Client: A tryptophan flanked by an arginine and a valine sits on a strand of my target, a DUF2835 domain-containing protein from Halomonadaceae. What does a nanobody need at this site?

The target is: MQTIDVVINLNYDECLAHYEGRIANVRTRSVDGRWVIFPAEAIRRVVNRDGVHGIYRLSFSEQGRFISINPLTGH

The starting nanobody is: QLQLVESGGGLVQAGGSMRLSCAASGSISGYVMGWHRQAPGKQRELVAAIVGDETLYDDSVKGRFTISRDNTKNTVYLQMNSLKVEDTAVYYCARLRYVSLEADYWGQGTQVTVSS

Computed backbone of the complex, before any changes:
Amino acid sequence: MQTIDVVINLNYDECLAHYEGRIANVRTRSVDGRWVIFPAEAIRRVVNRDGVHGIYRLSFSEQGRFISINPLTGH
Amino acid sequence: QLQLVESGGGLVQAGGSMRLSCAASGSISGYVMGWHRQAPGKQRELVAAIVGDETLYDDSVKGRFTISRDNTKNTVYLQMNSLKVEDTAVYYCARLRYVSLEADYWGQGTQVTVSS
Repeated sequence: MQTIDVVINLNYDECLAHYEGRIANVRTRSVDGRWVIFPAEAIRRVVNRDGVHGIYRLSFSEQGRFISINPLTGH
Repeated sequence: QLQLVESGGGLVQAGGSMRLSCAASGSISGYVMGWHRQAPGKQRELVAAIVGDETLYDDSVKGRFTISRDNTKNTVYLQMNSLKVEDTAVYYCARLRYVSLEADYWGQGTQVTVSS
């Protein structure tokens, strides 16, 4: 299991586009500035009515399969 | 073992356009494909990536470069418009791991030189 810490700033409408199936992948930056891509289904687990904002820890297999997403800030 | 062969590089004047091609020896369908570049004295950096019909661009090239692919030809393209001297680099085609975007296969690279 591998982790990457990512910065996410998506308003609610952007989140809807992702998990309503219009956009399948989220593209964002790691905290160290590298590009990261992950399945939009992850947004469903952390979205609120203001969208998704902050730093999150993304967990995935060595083969790149998504496992989990957890907030690192604000709680 | 996948092989990736870039072509289309060369010398071009600033403001000009160039199209790079990357021929793959096997199927690229379902994989993340991308282009990196390495300028003299710099580290190799991601320029663009494509997964399915969704694309990602580094901010330095957004609006000027377009990545595309033809899965029936196992070929990835990079259309580069409005070229600047700072775009001068060796451009590498890669197959990228989902999530981290680390390359698991690299091409040999093709030189792009933009003169003022």

Consultant: All structures and binding effects here are computed predictions, not laboratory measurements. Numbering runs sequentially along each chain, without an antibody scheme. At the start, the binder's framework L46, CDR2 L56 and CDR3 L101 meet that tryptophan, the target's W35. CDR2 also follows the target from I23 to R29, while CDR3 pairs with the backbone of the target's I37.

Client: In CDR3, V99 makes that backbone hydrogen bond and touches the target's F60 and G64, while S100 only grazes I4, R34, W35 and F60. Do V99I and S100I together help or hurt?

Consultant: They are predicted to help, and both carry forward. I99 adds the target's F38, and I100 settles against I4, R34 and F60. The binder's L56 reaches I37, and its L101 loses V36 but gains a backbone hydrogen bond with W35. The added nonpolar bulk probably covers this patch better, though neither edit can be credited alone.

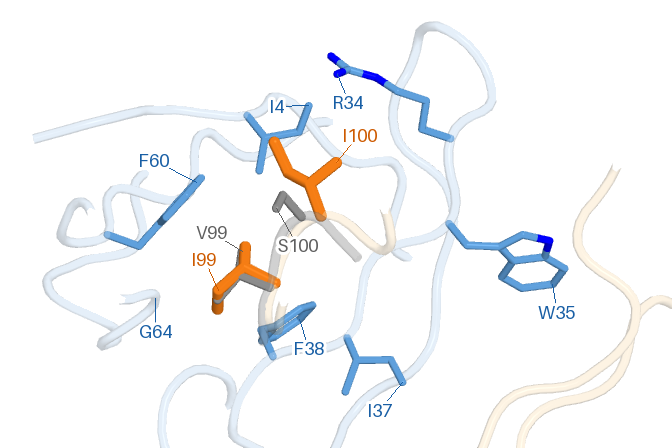
V99I and S100I, with old side chains gray, new ones orange, and target residues including I4, R34, F38 and F60 blue. Here and below, any dashes link polar atoms that lie close in one sampled model; the text goes by what most predictions agree on, which may be fewer bonds.

Client: The binder's I99 now rests against the target's F38, F60 and G64. Is I99D predicted to improve on the best design so far?

Consultant: No, it is a large step backward, with no reliable bound arrangement. Burying a charge beside phenylalanines is probably too costly. I99 stays.

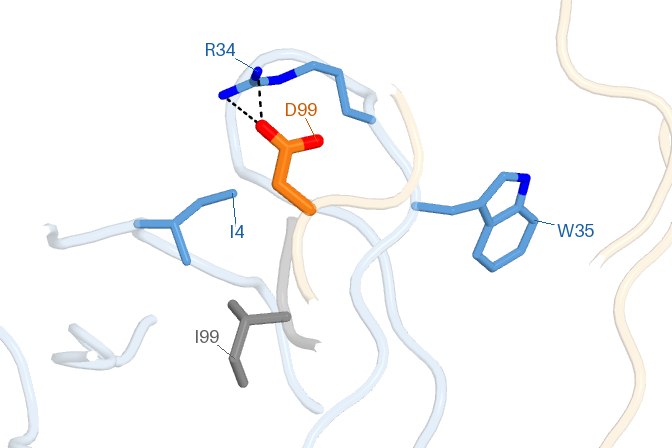
I99D near the target's I4, R34 and W35, with the old binder overlaid on the new pose.

Client: In CDR2, L56 touches the target's R27, W35 and I37. What does L56I do to binding when paired with I99V, at the position facing F38, F60 and G64?

Consultant: The pair greatly weakens predicted binding. I56 loses W35, and V99 loses F38 and G64. The binder's E54 gives up some contacts, and its D58 loses a salt bridge to the target's R29. Both replacements seem to reach less far, but their effects cannot be separated.

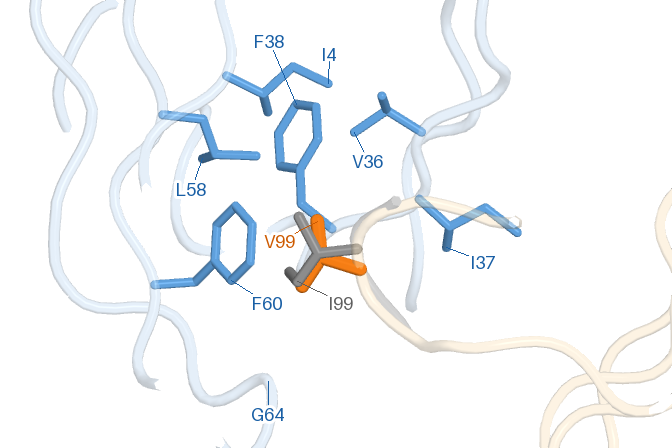
I99V among target residues including I37, F38, F60 and G64.

Client: Is L56F, replacing that same leucine against the target's R27, W35 and I37, likely to hurt the interaction?

Consultant: No, it is expected to help, and this becomes the best design so far. F56 keeps those partners and adds N25. The binder's A49 now meets W35, its V51 meets I37, and its Y57 takes over from T55 in making a backbone hydrogen bond to R27. A broad, flat ring plausibly suits a surface formed by arginine, tryptophan and isoleucine.

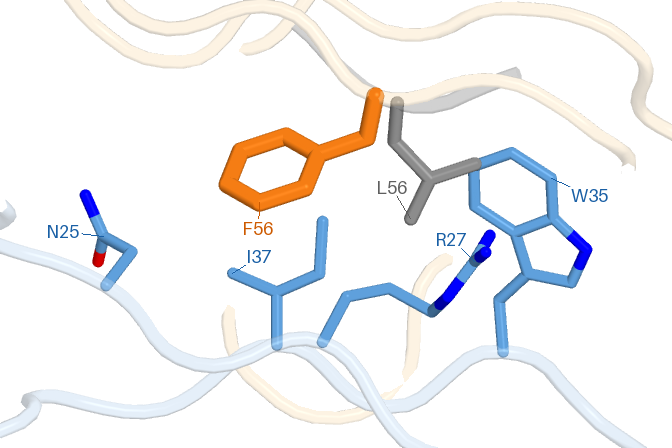
L56F with the target's N25, R27, W35 and I37.

Client: E54 in CDR2 touches the target's I23 and A24, and hydrogen bonds to the A24 and N25 backbones and the N25 side chain. Does E54Q help or hurt?

Consultant: Neither, in the predictions, so E54 stays. Q54 lies against N25 and keeps its bonds there, but lets go of I23 and A24. This suggests the negative charge is dispensable when a similar polar group remains.

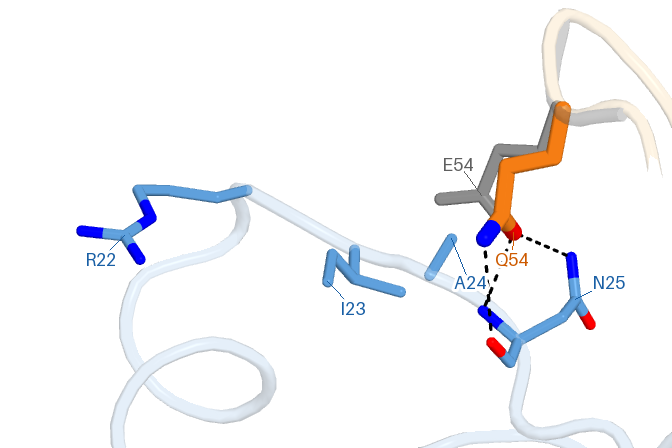
E54Q beside the target's R22, I23, A24 and N25.

Client: The binder's F56 covers the target's N25, R27, W35 and I37, and its I99 meets F38, F60 and G64. Is F56L with I99F a predicted improvement?

Consultant: No, it falls far behind. L56 loses N25 and W35, while F99 trades G64 for P39 and F66. The binder's A49 and V51 contacts and D58 salt bridge also disappear. Undoing the favorable ring at 56 probably contributes, so the share due to I99F is unclear.

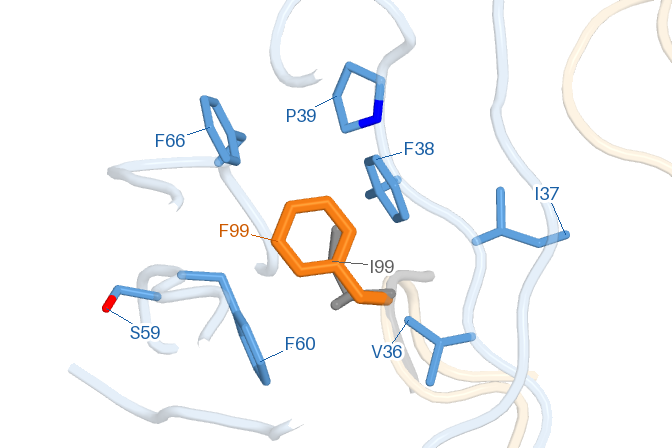
I99F among target residues including F38, P39, F60 and F66.

Client: Next to I99 on its phenylalanine patch, the binder's I100 touches the target's I4, R34 and F60. What do I99E and I100A do to binding?

Consultant: They sharply weaken modelled binding, and the nanobody cannot be placed with confidence. One edit brings charge to a nonpolar surface and the other removes bulk, so either could be responsible.

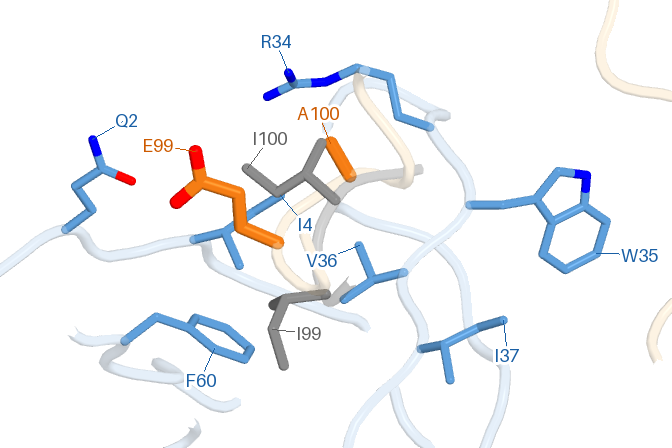
I99E and I100A with target residues including I4, R34, I37 and F60.

Client: The binder's E54 bonds to the target's A24 and N25, and its I99 contacts F38, F60 and G64. Is E54D with I99F likely to hurt?

Consultant: Yes, the predicted loss is large. D54 preserves the hydrogen bonds, and F99 adds the target's P39, R65 and F66. However, the binder's A49 and F56 leave W35, and its V51 leaves I37. The ring at 99 may shift CDR2 away from those partners, although the shorter side chain at 54 could also matter.

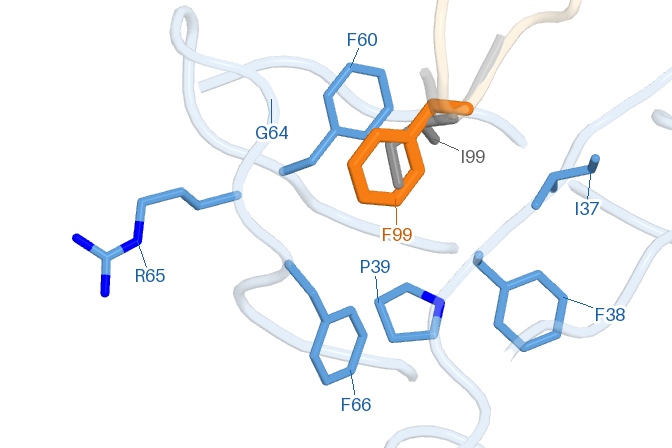
I99F with target residues including F38, F60, R65 and F66.

Client: Y98 in CDR3 hydrogen bonds to the target's N25 and lies against I37, F38 and P39. Does Y98L help or hurt?

Consultant: It hurts predicted binding badly. L98 retains only I37. Tyrosine apparently does double duty, with a ring to cover the nonpolar strand and a hydroxyl to reach N25, and leucine offers neither.

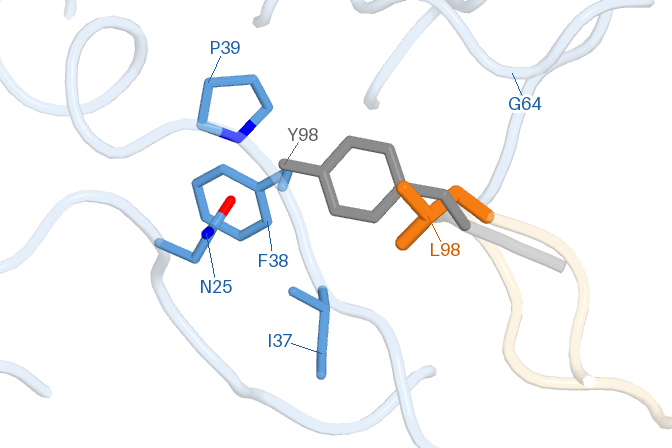
Y98L with the target's N25, I37, F38, P39 and G64.

Client: L101 in CDR3 pairs with the backbone of the target's W35 and touches both W35 and I37. Is L101H predicted to beat the best design so far?

Consultant: No, it is much worse, and no trustworthy complex emerges. A rigid, polar ring may fit poorly beside the paired backbones, but there are no dependable contacts to confirm that.

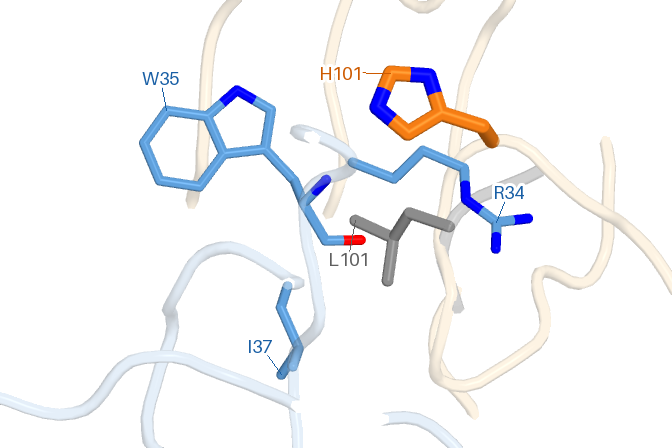
L101H near the target's R34, W35 and I37.

Client: What does L101A do to binding, replacing the same leucine against the target's W35 and I37?

Consultant: Nothing notable: predicted binding holds steady, and L101 is retained. A101 loses I37 but still touches W35 and bonds to its backbone. Taken with the histidine design, this suggests the position needs a side chain compatible with backbone pairing more than it needs bulk.

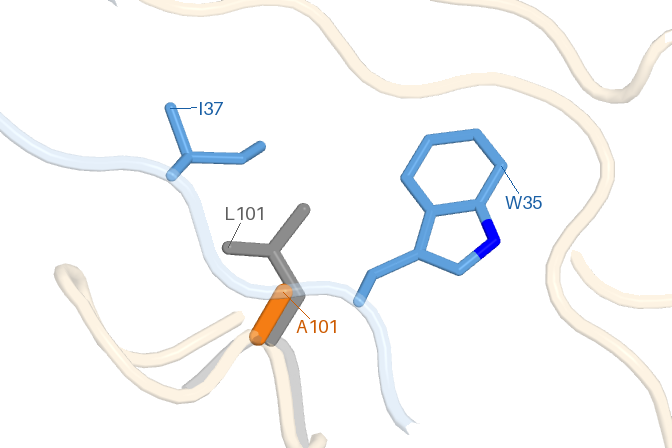
L101A with the target's W35 and I37.

Client: Back in CDR2, E54 bonds to the target's A24 and N25, and F56 spans N25, R27, W35 and I37. Are E54W and F56Q likely to hurt?

Consultant: Yes, they are expected to hurt severely, and the binder's placement becomes uncertain. Tryptophan may be too bulky for the polar niche at 54, and glutamine may be a poor substitute for the ring at 56. This design cannot distinguish the two explanations.

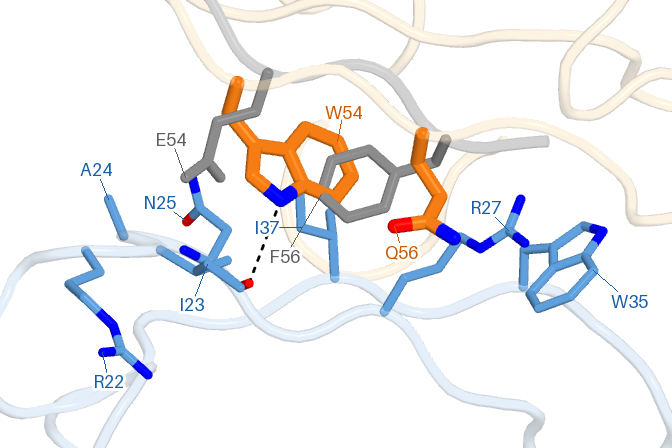
E54W and F56Q with target residues including A24, N25, R27 and W35.

Client: The binder's I99 contacts the target's F38, F60 and G64, and its I100 contacts I4, R34 and F60. Do I99T and I100Q help or hurt?

Consultant: Together they hurt computed binding greatly. T99 keeps the I37 backbone bond but rests only on F38, Q100 loses R34, and the binder's L101 loses its backbone bond to W35. Even uncharged polar groups seem ill suited to this largely oily patch, at least in combination.

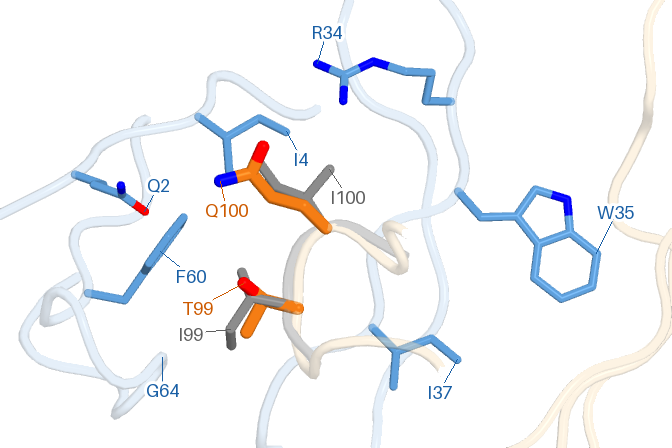
I99T and I100Q with target residues including I4, R34, W35 and F60.

Client: Is I99Y alone, replacing the isoleucine against the target's F38, F60 and G64, a predicted improvement?

Consultant: No, it is a major setback. Y99 keeps the old partners, adds P39, R65 and F66, and hydrogen bonds to the G64 and F66 backbones. Yet the binder's L101 loses its backbone bond to W35. The contacts do not fully explain so large a drop, but a ring here may disturb how the binder sits, which would also fit both designs containing I99F.

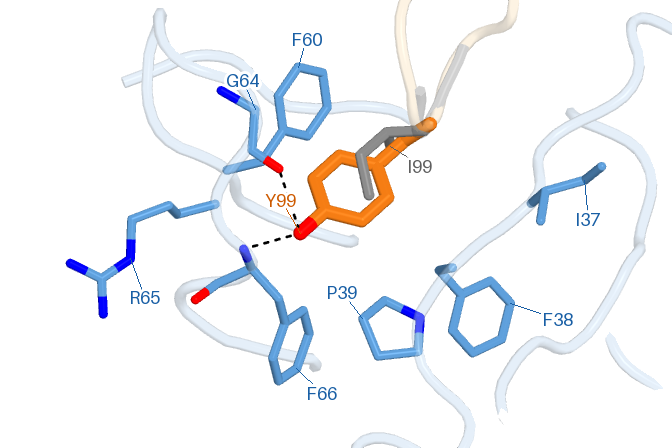
I99Y with target residues including F38, F60, G64 and F66.

Client: The binder's F56 lies across the target's N25, R27, W35 and I37, and its I100 across I4, R34 and F60. What do F56I and I100T do to binding?

Consultant: They weaken it in the predictions. I56 loses N25, and T100 keeps only F60. The binder's E54 gains packing against N25, but its A49 contact, Y57 backbone bond and D58 salt bridge are gone. Reduced coverage at either edited position could account for the decline.

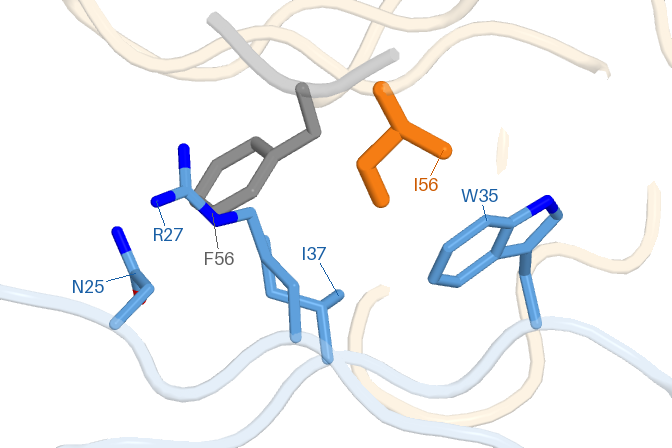
F56I with the target's N25, R27, W35 and I37.

Client: Is I100Y, replacing the isoleucine beside the target's I4, R34 and F60, likely to hurt the interaction?

Consultant: Yes, it is predicted to do much worse, with no convincing bound position. Tyrosine is perhaps too large or too polar for the space that isoleucine fills.

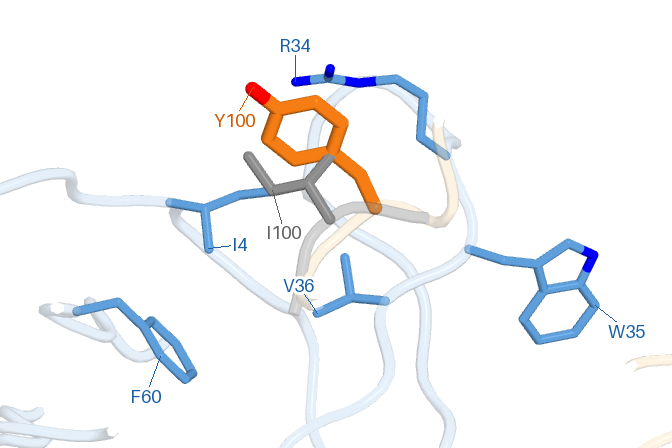
I100Y near the target's I4, R34, W35, V36 and F60.

Client: Which design is best overall?

Consultant: The one carrying L56F, V99I and S100I. It is predicted to be far better than the start, with moderate confidence in its interface.

Its sequence is: QLQLVESGGGLVQAGGSMRLSCAASGSISGYVMGWHRQAPGKQRELVAAIVGDETFYDDSVKGRFTISRDNTKNTVYLQMNSLKVEDTAVYYCARLRYIILEADYWGQGTQVTVSS

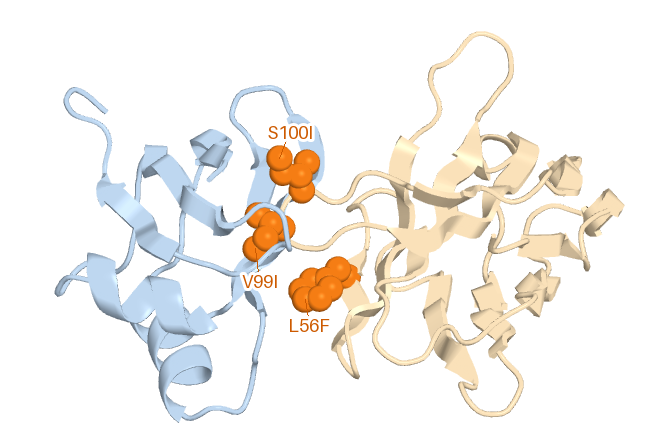
The whole final complex, with the target pale blue, the binder pale orange, and the side chains changed by L56F, V99I and S100I as orange spheres.

Client: What does this target want from a binder?

Consultant: The predictions favor a CDR3 whose backbone pairs with the target's I37 and W35 through binder positions 99 and 101. They favor tyrosine at 98, linking the target's N25 with its nonpolar strand, and medium-sized aliphatic side chains at 99 and 100, with paired isoleucines the best combination seen. Position 101 accepts leucine or alanine, and the binder's E102 forms a salt bridge with the target's R34.

In CDR2, they favor phenylalanine at 56, across the target's R27, W35 and I37, and glutamate or glutamine at 54 for hydrogen bonding to N25. The binder's D58 pairs with the target's R29, though no edit tests either salt bridge directly.

They disfavor negative charge or aromatic rings at 99, polar replacements at 99 and 100 together, tyrosine at 100, leucine at 98 and histidine at 101. Extra contacts at one position appear to be a poor trade when backbone pairing or packing around the target's W35 is lost.